# An antibody against a glycine-bearing helix of phage tail protein E

A glycine sat at the centre of the site on phage tail protein E from Desulfovibrio. With no side chain to cover it, it left a patch of helical backbone open to the binder, an antibody Fv.

Target sequence: MEPIVIKLTVPLTHGAETITELRITRRPTAGDLRGVKISELTFDDIITVASRLVALPPSVLNTMDLSDFTELSGVIGAFFGSGQPTGMTL

Starting antibody, heavy (VH) and light (VL): VH: EVQLVQSGAEVKKPGESLKISCKASGYTSTPLFIGWVRQMPGKGLEWMGIILPSWSVARYSPSFQGQVTISADKSISTAYLQWSSLKASDTAMYYCARAKNLLSPFSYWGQGTLVTVSS VL: DIQMTQSPSSLSASVGDRVTITCQASQDIFFFLNWYQQKPGKAPKLLIYDADKLQTGVPSRFSGSGSGTDFTLTISSLQPEDIATYYCQQPSLSHGTTFGQGTKVEIK

The predicted pose of the binder on its target:
Amino acid sequence: MEPIVIKLTVPLTHGAETITELRITRRPTAGDLRGVKISELTFDDIITVASRLVALPPSVLNTMDLSDFTELSGVIGAFFGSGQPTGMTL
Amino acid sequence: EVQLVQSGAEVKKPGESLKISCKASGYTSTPLFIGWVRQMPGKGLEWMGIILPSWSVARYSPSFQGQVTISADKSISTAYLQWSSLKASDTAMYYCARAKNLLSPFSYWGQGTLVTVSS
Amino acid sequence: DIQMTQSPSSLSASVGDRVTITCQASQDIFFFLNWYQQKPGKAPKLLIYDADKLQTGVPSRFSGSGSGTDFTLTISSLQPEDIATYYCQQPSLSHGTTFGQGTKVEIK
């Protein structure tokens, strides 16, 4: 499956690494949604799911530029709609 | 720079199936979301749903869930809107529109596909 | 889920008049509010995004304002080519997308 790539306008720092893009390479699983209320998503919920999908700590993702976070949220939100499952049946 | 070209007008009878298309072209280096919007004659705009064609991930408006199918062929950057059994009340103009993500505006629109369903 | 109410439903104004259209959301949508113009027989066209940002190629007489639940589209000096129906629209991750019912603008 082709990854969804979100290029960051403001790079992130994680340890010694500089991160210039986020990559989503798989669909969320039930585990990725653990503790998340899909009917009333919060910014913390988005950070939580994103952290699991891109394998970065919430503390790193919390430093994102707001415009980058908005794009990430709008992409991840595709997986949380009412009317799940998606157009693909399990 | 992004262009959306929709399939041509359709005249159908109740009970018939239909699949209309929306082909995206132009610069597409960012994620491509395609939304579908209905406009009944003389009425306003109604969001039907949206799809990320690259992953075939679709979301539906509650009003349209189970009424239509939104699908895509990522190899040709095309989204589809499909009915298994048309009703006269499906007579409307159908637009597709492009967004970068679920929180972004519909910045590019197709020309519309007029669907007429009558006996 | 989220209802979008536009006011007025229609209006008639003279060339050069200042025109104000309002849009009210049934719950807080922050700044995620877009405005579209639809001329008769044409597809909608984006005018304003994220409450107050002017889309490229849109005349500067158009402006948007507001946040939270109350939003305004302003045409500072109405022109003959501004005859159209105007729609507000909110996108939401939890609630999906909703358009307002539209405001028809005519010239006296």

All structures and outcomes here came from computation, not from measurement. Residues were numbered sequentially along each chain, without an antibody numbering scheme.

At the start, heavy L102 made a backbone-to-backbone hydrogen bond with that glycine, target G74. Heavy F33, N101 and L103 lay along the same helix, while heavy W55 reached toward the target's N-terminus. Each trial was compared with the working design, the best found up to that point.

## CDR-L3 and CDR-H2

Trial 1 made light L93F, which scored far below the starting design. The leucine, in CDR-L3, had rested against target S73, and the variant had no reliable pose. The larger, stiffer ring may have been hard to accommodate in this version of the interface.

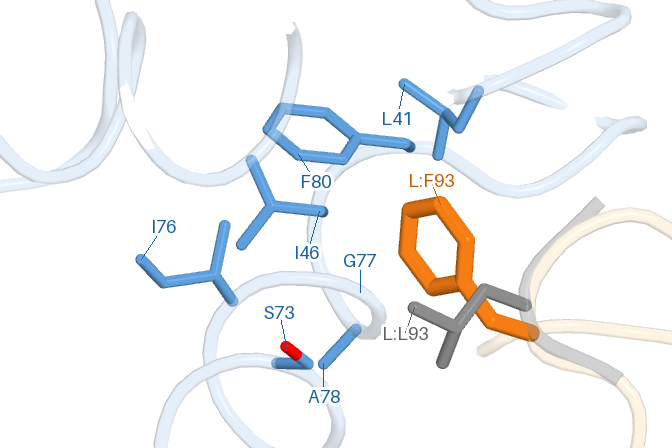
Light L93F overlaid on the earlier pose near target L41, I46 and S73, with the old side chain gray, the new one orange and target residues blue. Here and below, any dashes link polar atoms that lie close in one sampled model; the text goes by what most predictions agree on, which may be fewer bonds.

In trial 2, heavy R59L sharply reduced predicted binding. The CDR-H2 arginine had hydrogen-bonded to the backbone of target G77 and lain against A78 and G81. Leucine is shorter and has no side-chain donor, which probably explained why the model could no longer place the antibody with confidence.

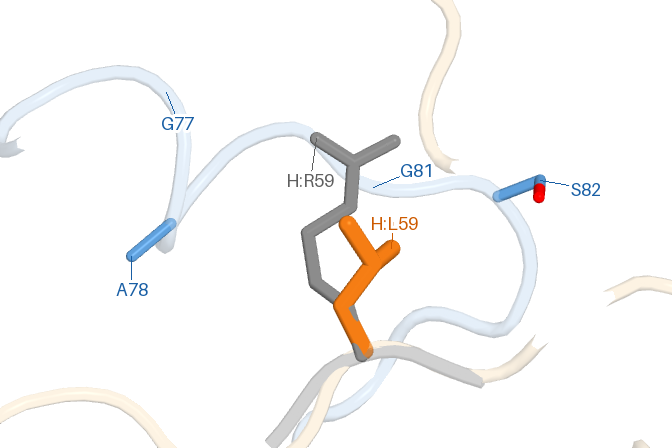
Heavy R59L overlaid on the earlier pose, beside target G77, A78 and G81.

Trial 3 combined heavy W55F with light S94P and ranked far worse. The tryptophan had nestled among target M1, I4, I24, T25, R26, R27 and F79, with hydrogen bonds to the E2 backbone and, through its own backbone, to R27. The serine had bonded to the backbone of target L41. Phenylalanine lacks the indole NH and proline has no donor, so either mutation could have caused the loss of a dependable pose.

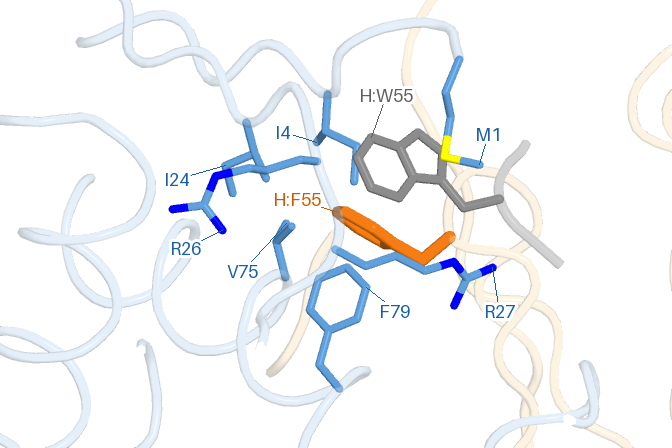
Heavy W55F overlaid on the earlier pose, among target M1, I4, I24, R26, R27 and F79.

## The heavy-chain rim and CDR-L3

Heavy P31K and S56D, paired in trial 4, underperformed badly in silico. The CDR-H1 proline had only grazed target I4, V5 and E71, and the CDR-H2 serine had brushed R27 and T86. Such faint contacts did not explain why the pose became uncertain, although replacing a proline can loosen a loop.

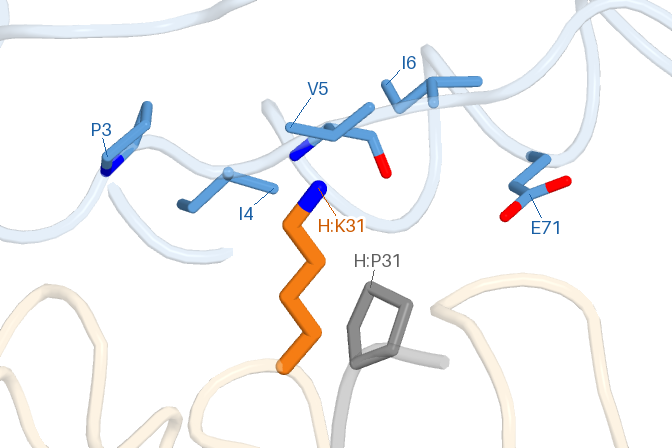
Heavy P31K overlaid on the earlier pose, near target I4, V5 and E71.

With heavy S56G and light L93F, trial 5 was much less likely to bind, by the model. No convincing pose emerged. Glycine may have added flexibility next to heavy W55, but light L93F had already produced a similar drop alone.

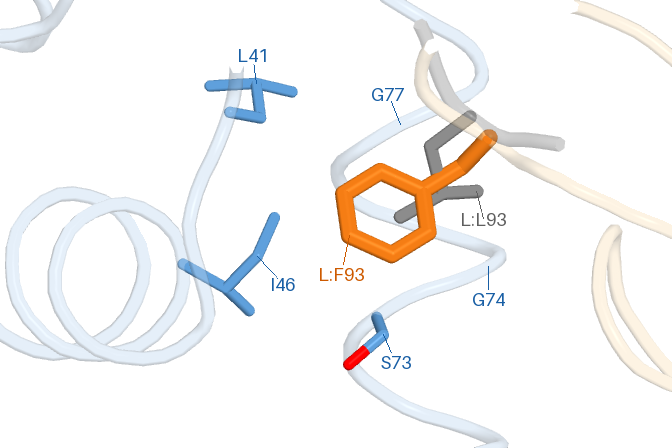
Light L93F with target L41, I46, S73 and G77.

Trial 6, light S94Y, scored well below the working design. Serine's hydrogen bond to the target L41 backbone gave way to an uncertain pose. Tyrosine also has a hydroxyl, but holds it at the end of a bulky ring, perhaps too far out for this spot.

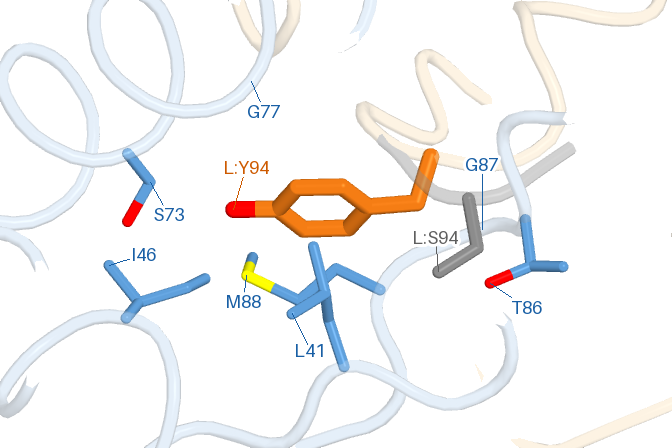
Light S94Y near target L41, I46 and S73.

Predicted binding was greatly reduced in trial 7 by heavy P31F with S56R. Two small residues at the rim became large ones, and the model settled on no arrangement. Crowding, or repulsion between the new arginine and target R27, was plausible, but the mutations were not tested separately.

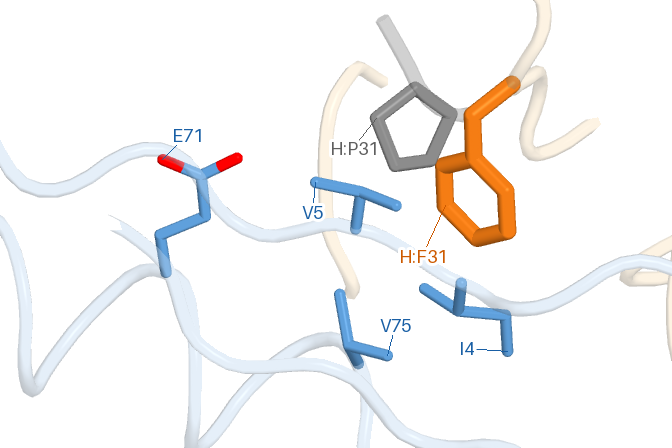
Heavy P31F overlaid on the earlier pose, next to target I4, V5, E71 and V75.

Trial 8 joined heavy S56V to light L93F and ranked far worse. Valine put a branched, nonpolar group where serine had skimmed target R27, and the pose was again unreliable. With light L93F present, the trial revealed little about heavy position 56. The starting sequence remained the working design.

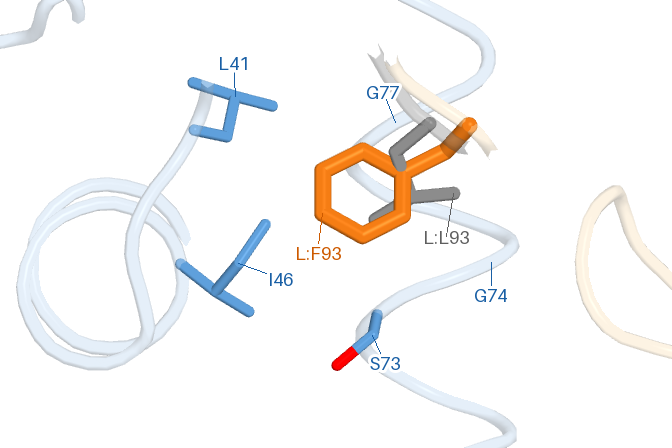
Light L93F beside target I46, S73, G74 and G77.

## CDR-H3 along the helix

Heavy K100R and light F32K together outperformed the working design in silico in trial 9, and both were kept. The CDR-H3 lysine had made no lasting target contact, whereas arginine formed a salt bridge with target E71. Its flat guanidinium group is well suited to pairing with a carboxylate. Heavy N101 also gained a hydrogen bond to E71, and heavy L103 reached target S73. In CDR-L1, the new lysine only brushed target T70, where phenylalanine had packed. The contacts pointed to the arginine, but neither mutation was isolated.

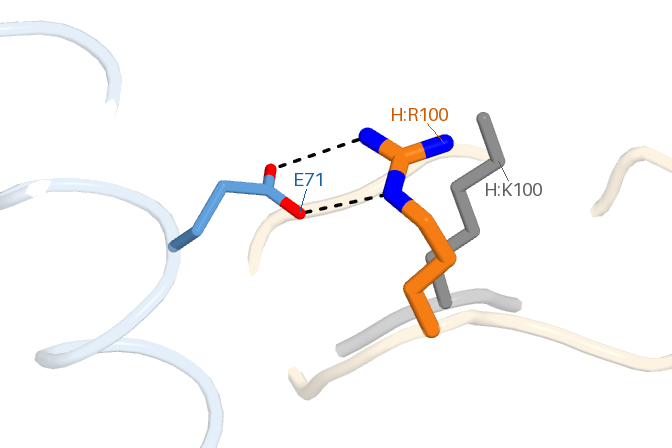
Heavy K100R and target E71.

In trial 10, heavy S29G with N101S ranked worse. Serine 101 still lay against target E71, G74 and V75 but lacked asparagine's hydrogen bond to E71. Position 29 in CDR-H1 stayed marginal, losing a faint touch with target K7. Elsewhere, heavy V57 lost target F79 and heavy L102 lost G77, despite some new light-chain packing. The missing hydrogen bond was a likely contributor, though the glycine could have shared the cost.

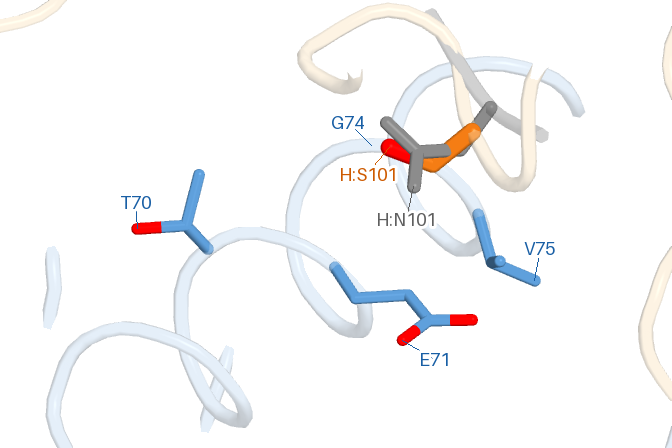
Heavy N101S against target E71, G74 and V75.

Heavy L103F left trial 11 far less likely to bind, by the model. Leucine had covered target T70, S73 and G74, and with phenylalanine no trustworthy pose was found. A rigid ring may have been too large for such a close approach to the helix.

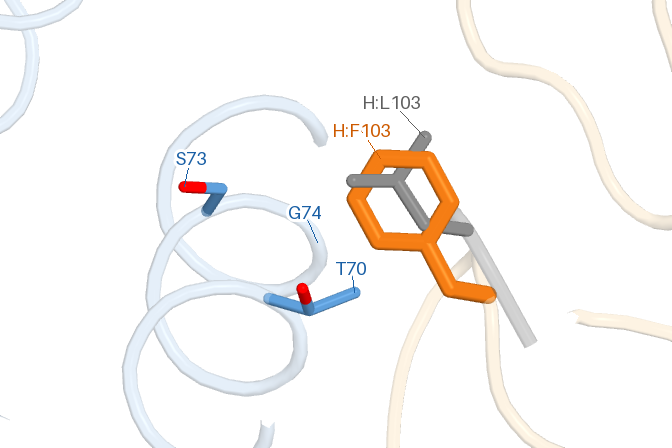
Heavy L103F with target T70, S73 and G74.

## The target's L41 loop and the neighbouring helix

Trial 12 introduced light S94N, which improved predicted binding and entered the working design. In the preceding working design, the serine only skimmed target I38, S39 and L41. Asparagine packed against E40 and L41 and restored the hydrogen bond to the L41 backbone. Its amide apparently offered a little more reach without tyrosine's bulk. Light L93 also gained target I46, while heavy V57 and L102 lost their packing against A78.

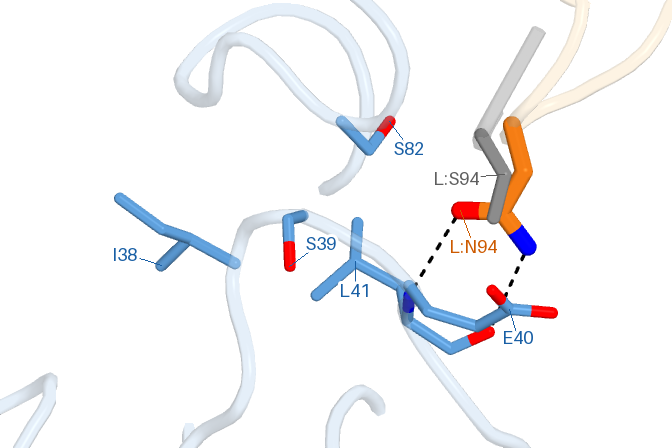
Light S94N along target S39, E40 and L41.

Trial 13 reversed two charges with heavy R59E and R100E, and scored far below the working design. The arginines had supplied the hydrogen bond to target G77 and the salt bridge to E71. Glutamate cannot donate to a backbone carbonyl and would be expected to repel E71. Either could have accounted for the absence of a credible pose.

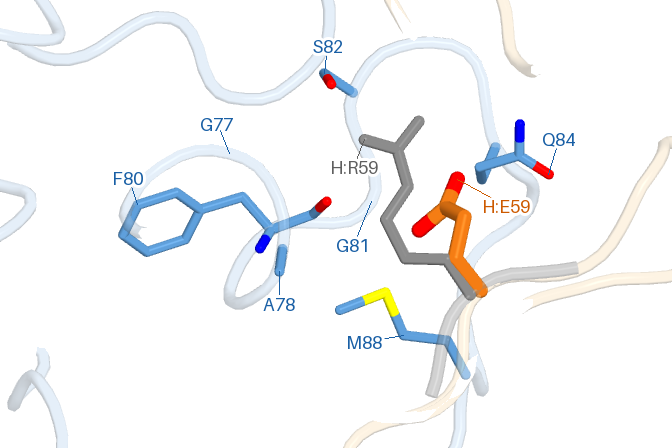
Heavy R59E overlaid on the earlier pose, near target G77, F80 and G81.

Heavy L103A, in trial 14, underperformed by a wide margin in silico. Alanine scarcely reached target T70 and G74 and lost S73, and a new contact between light F31 and target L66 did not compensate. Together with trial 11, this suggested a narrow size preference, with leucine filling a space that alanine left open and phenylalanine overfilled.

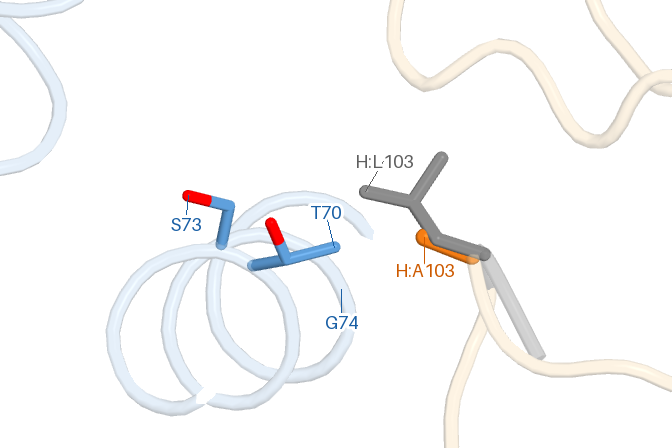
Heavy L103A facing target T70, S73 and G74.

## Light position 93 and heavy position 53

In trial 15, light L93Y ranked worse. Tyrosine kept leucine's contacts with target I46 and S73 and added L41, so lost packing at this position did not explain the result. Its hydroxyl may have been costly to bury among nonpolar side chains without a hydrogen-bond partner.

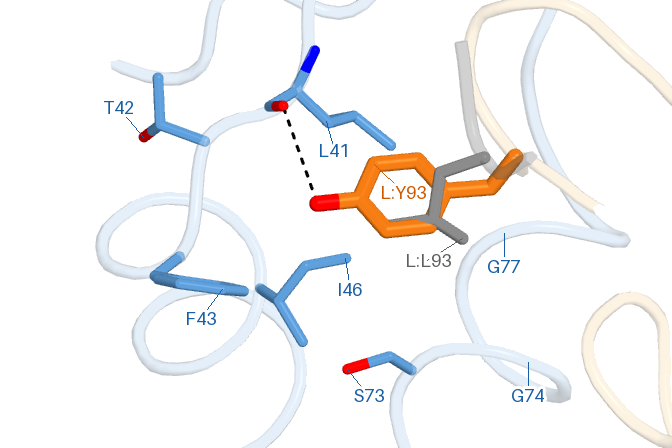
Light L93Y among target L41, I46 and S73.

Light L93F returned in trial 16, scored above the working design and was kept. The ring retained target I46 and S73 and extended to L41, I76, G77 and F80, a largely hydrophobic pocket. Heavy R59 gained a hydrogen bond to the target F80 backbone, and heavy V57 regained A78. Phenylalanine's advantage over tyrosine supported the idea that the hydroxyl was the obstacle.

The same mutation had scored far below the starting design in trial 1. Heavy K100R, light F32K and light S94N had been added since, and may have steadied or shifted the interface enough to seat the ring. Which of them mattered was not established.

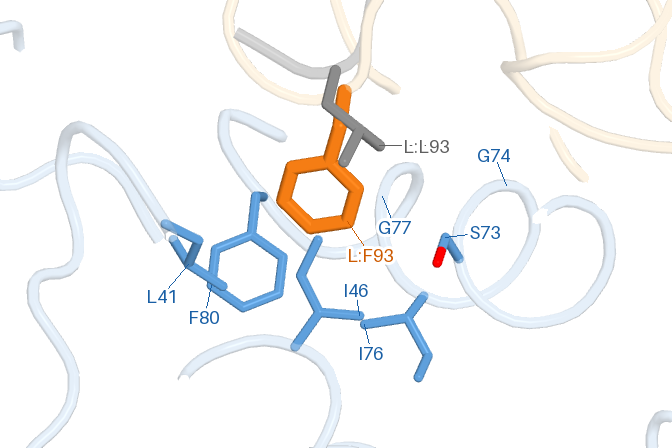
Light L93F among target L41, I46, S73, I76, G77 and F80.

Trial 17, heavy P53V, left predicted binding essentially unchanged and was not carried forward. Neither residue at this CDR-H2 position made steady contact with the target. Heavy R59 picked up target G81 and heavy framework Q65 hydrogen-bonded to S82, without a clear benefit.

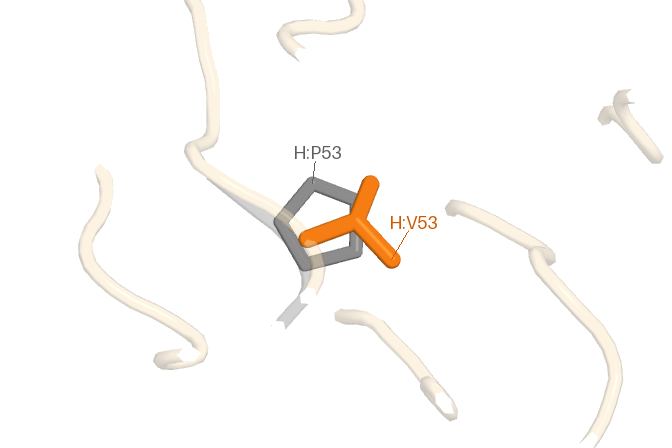
Heavy P53V, with no target residue near enough to be shown.

## The whole interface

The best design was that of trial 16, carrying heavy K100R and light F32K, L93F and S94N. It ranked far better than the start, and its interface was predicted with confidence.

Final antibody: VH: EVQLVQSGAEVKKPGESLKISCKASGYTSTPLFIGWVRQMPGKGLEWMGIILPSWSVARYSPSFQGQVTISADKSISTAYLQWSSLKASDTAMYYCARARNLLSPFSYWGQGTLVTVSS VL: DIQMTQSPSSLSASVGDRVTITCQASQDIFFKLNWYQQKPGKAPKLLIYDADKLQTGVPSRFSGSGSGTDFTLTISSLQPEDIATYYCQQPSFNHGTTFGQGTKVEIK

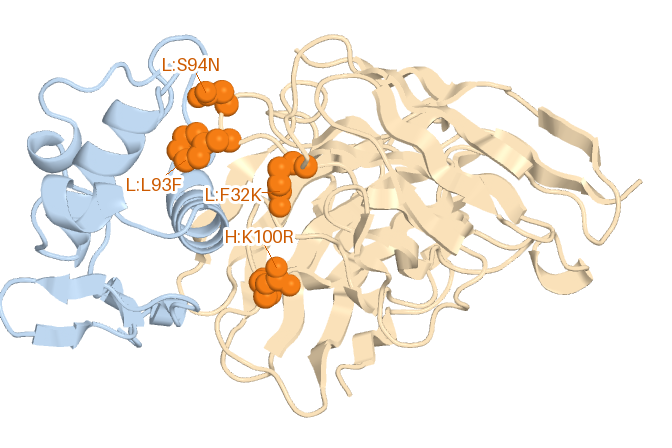
The final complex, with the target pale blue, the binder pale orange and the side chains that differ from the start as orange spheres.

## What the target asked of a binder

Along the helix, the predictions favored hydrogen-bond donors and closely fitted hydrophobic groups. Heavy R100 and N101 engaged target E71, heavy R59 bonded to the backbone at G77 and F80, and heavy L103 provided a mid-sized cover for T70, S73 and G74. Heavy L102 and F33, never varied, lay at target G74 and at V75 and A78, respectively. Heavy W55 made the broadest contact, around target I4 and F79, although it was never changed alone.

On the light chain, the predictions favored a compact amide at position 94 for the target L41 backbone. At position 93 they favored phenylalanine for the pocket around target L41, I46, I76 and F80, but only with the earlier retained mutations in place.

They disfavored leucine at heavy 59, acidic residues at heavy 59 and 100 together, alanine or phenylalanine at heavy 103, and tyrosine at light 93 or 94. Changes at heavy 31 and 56 also fared poorly, though only combinations were tested.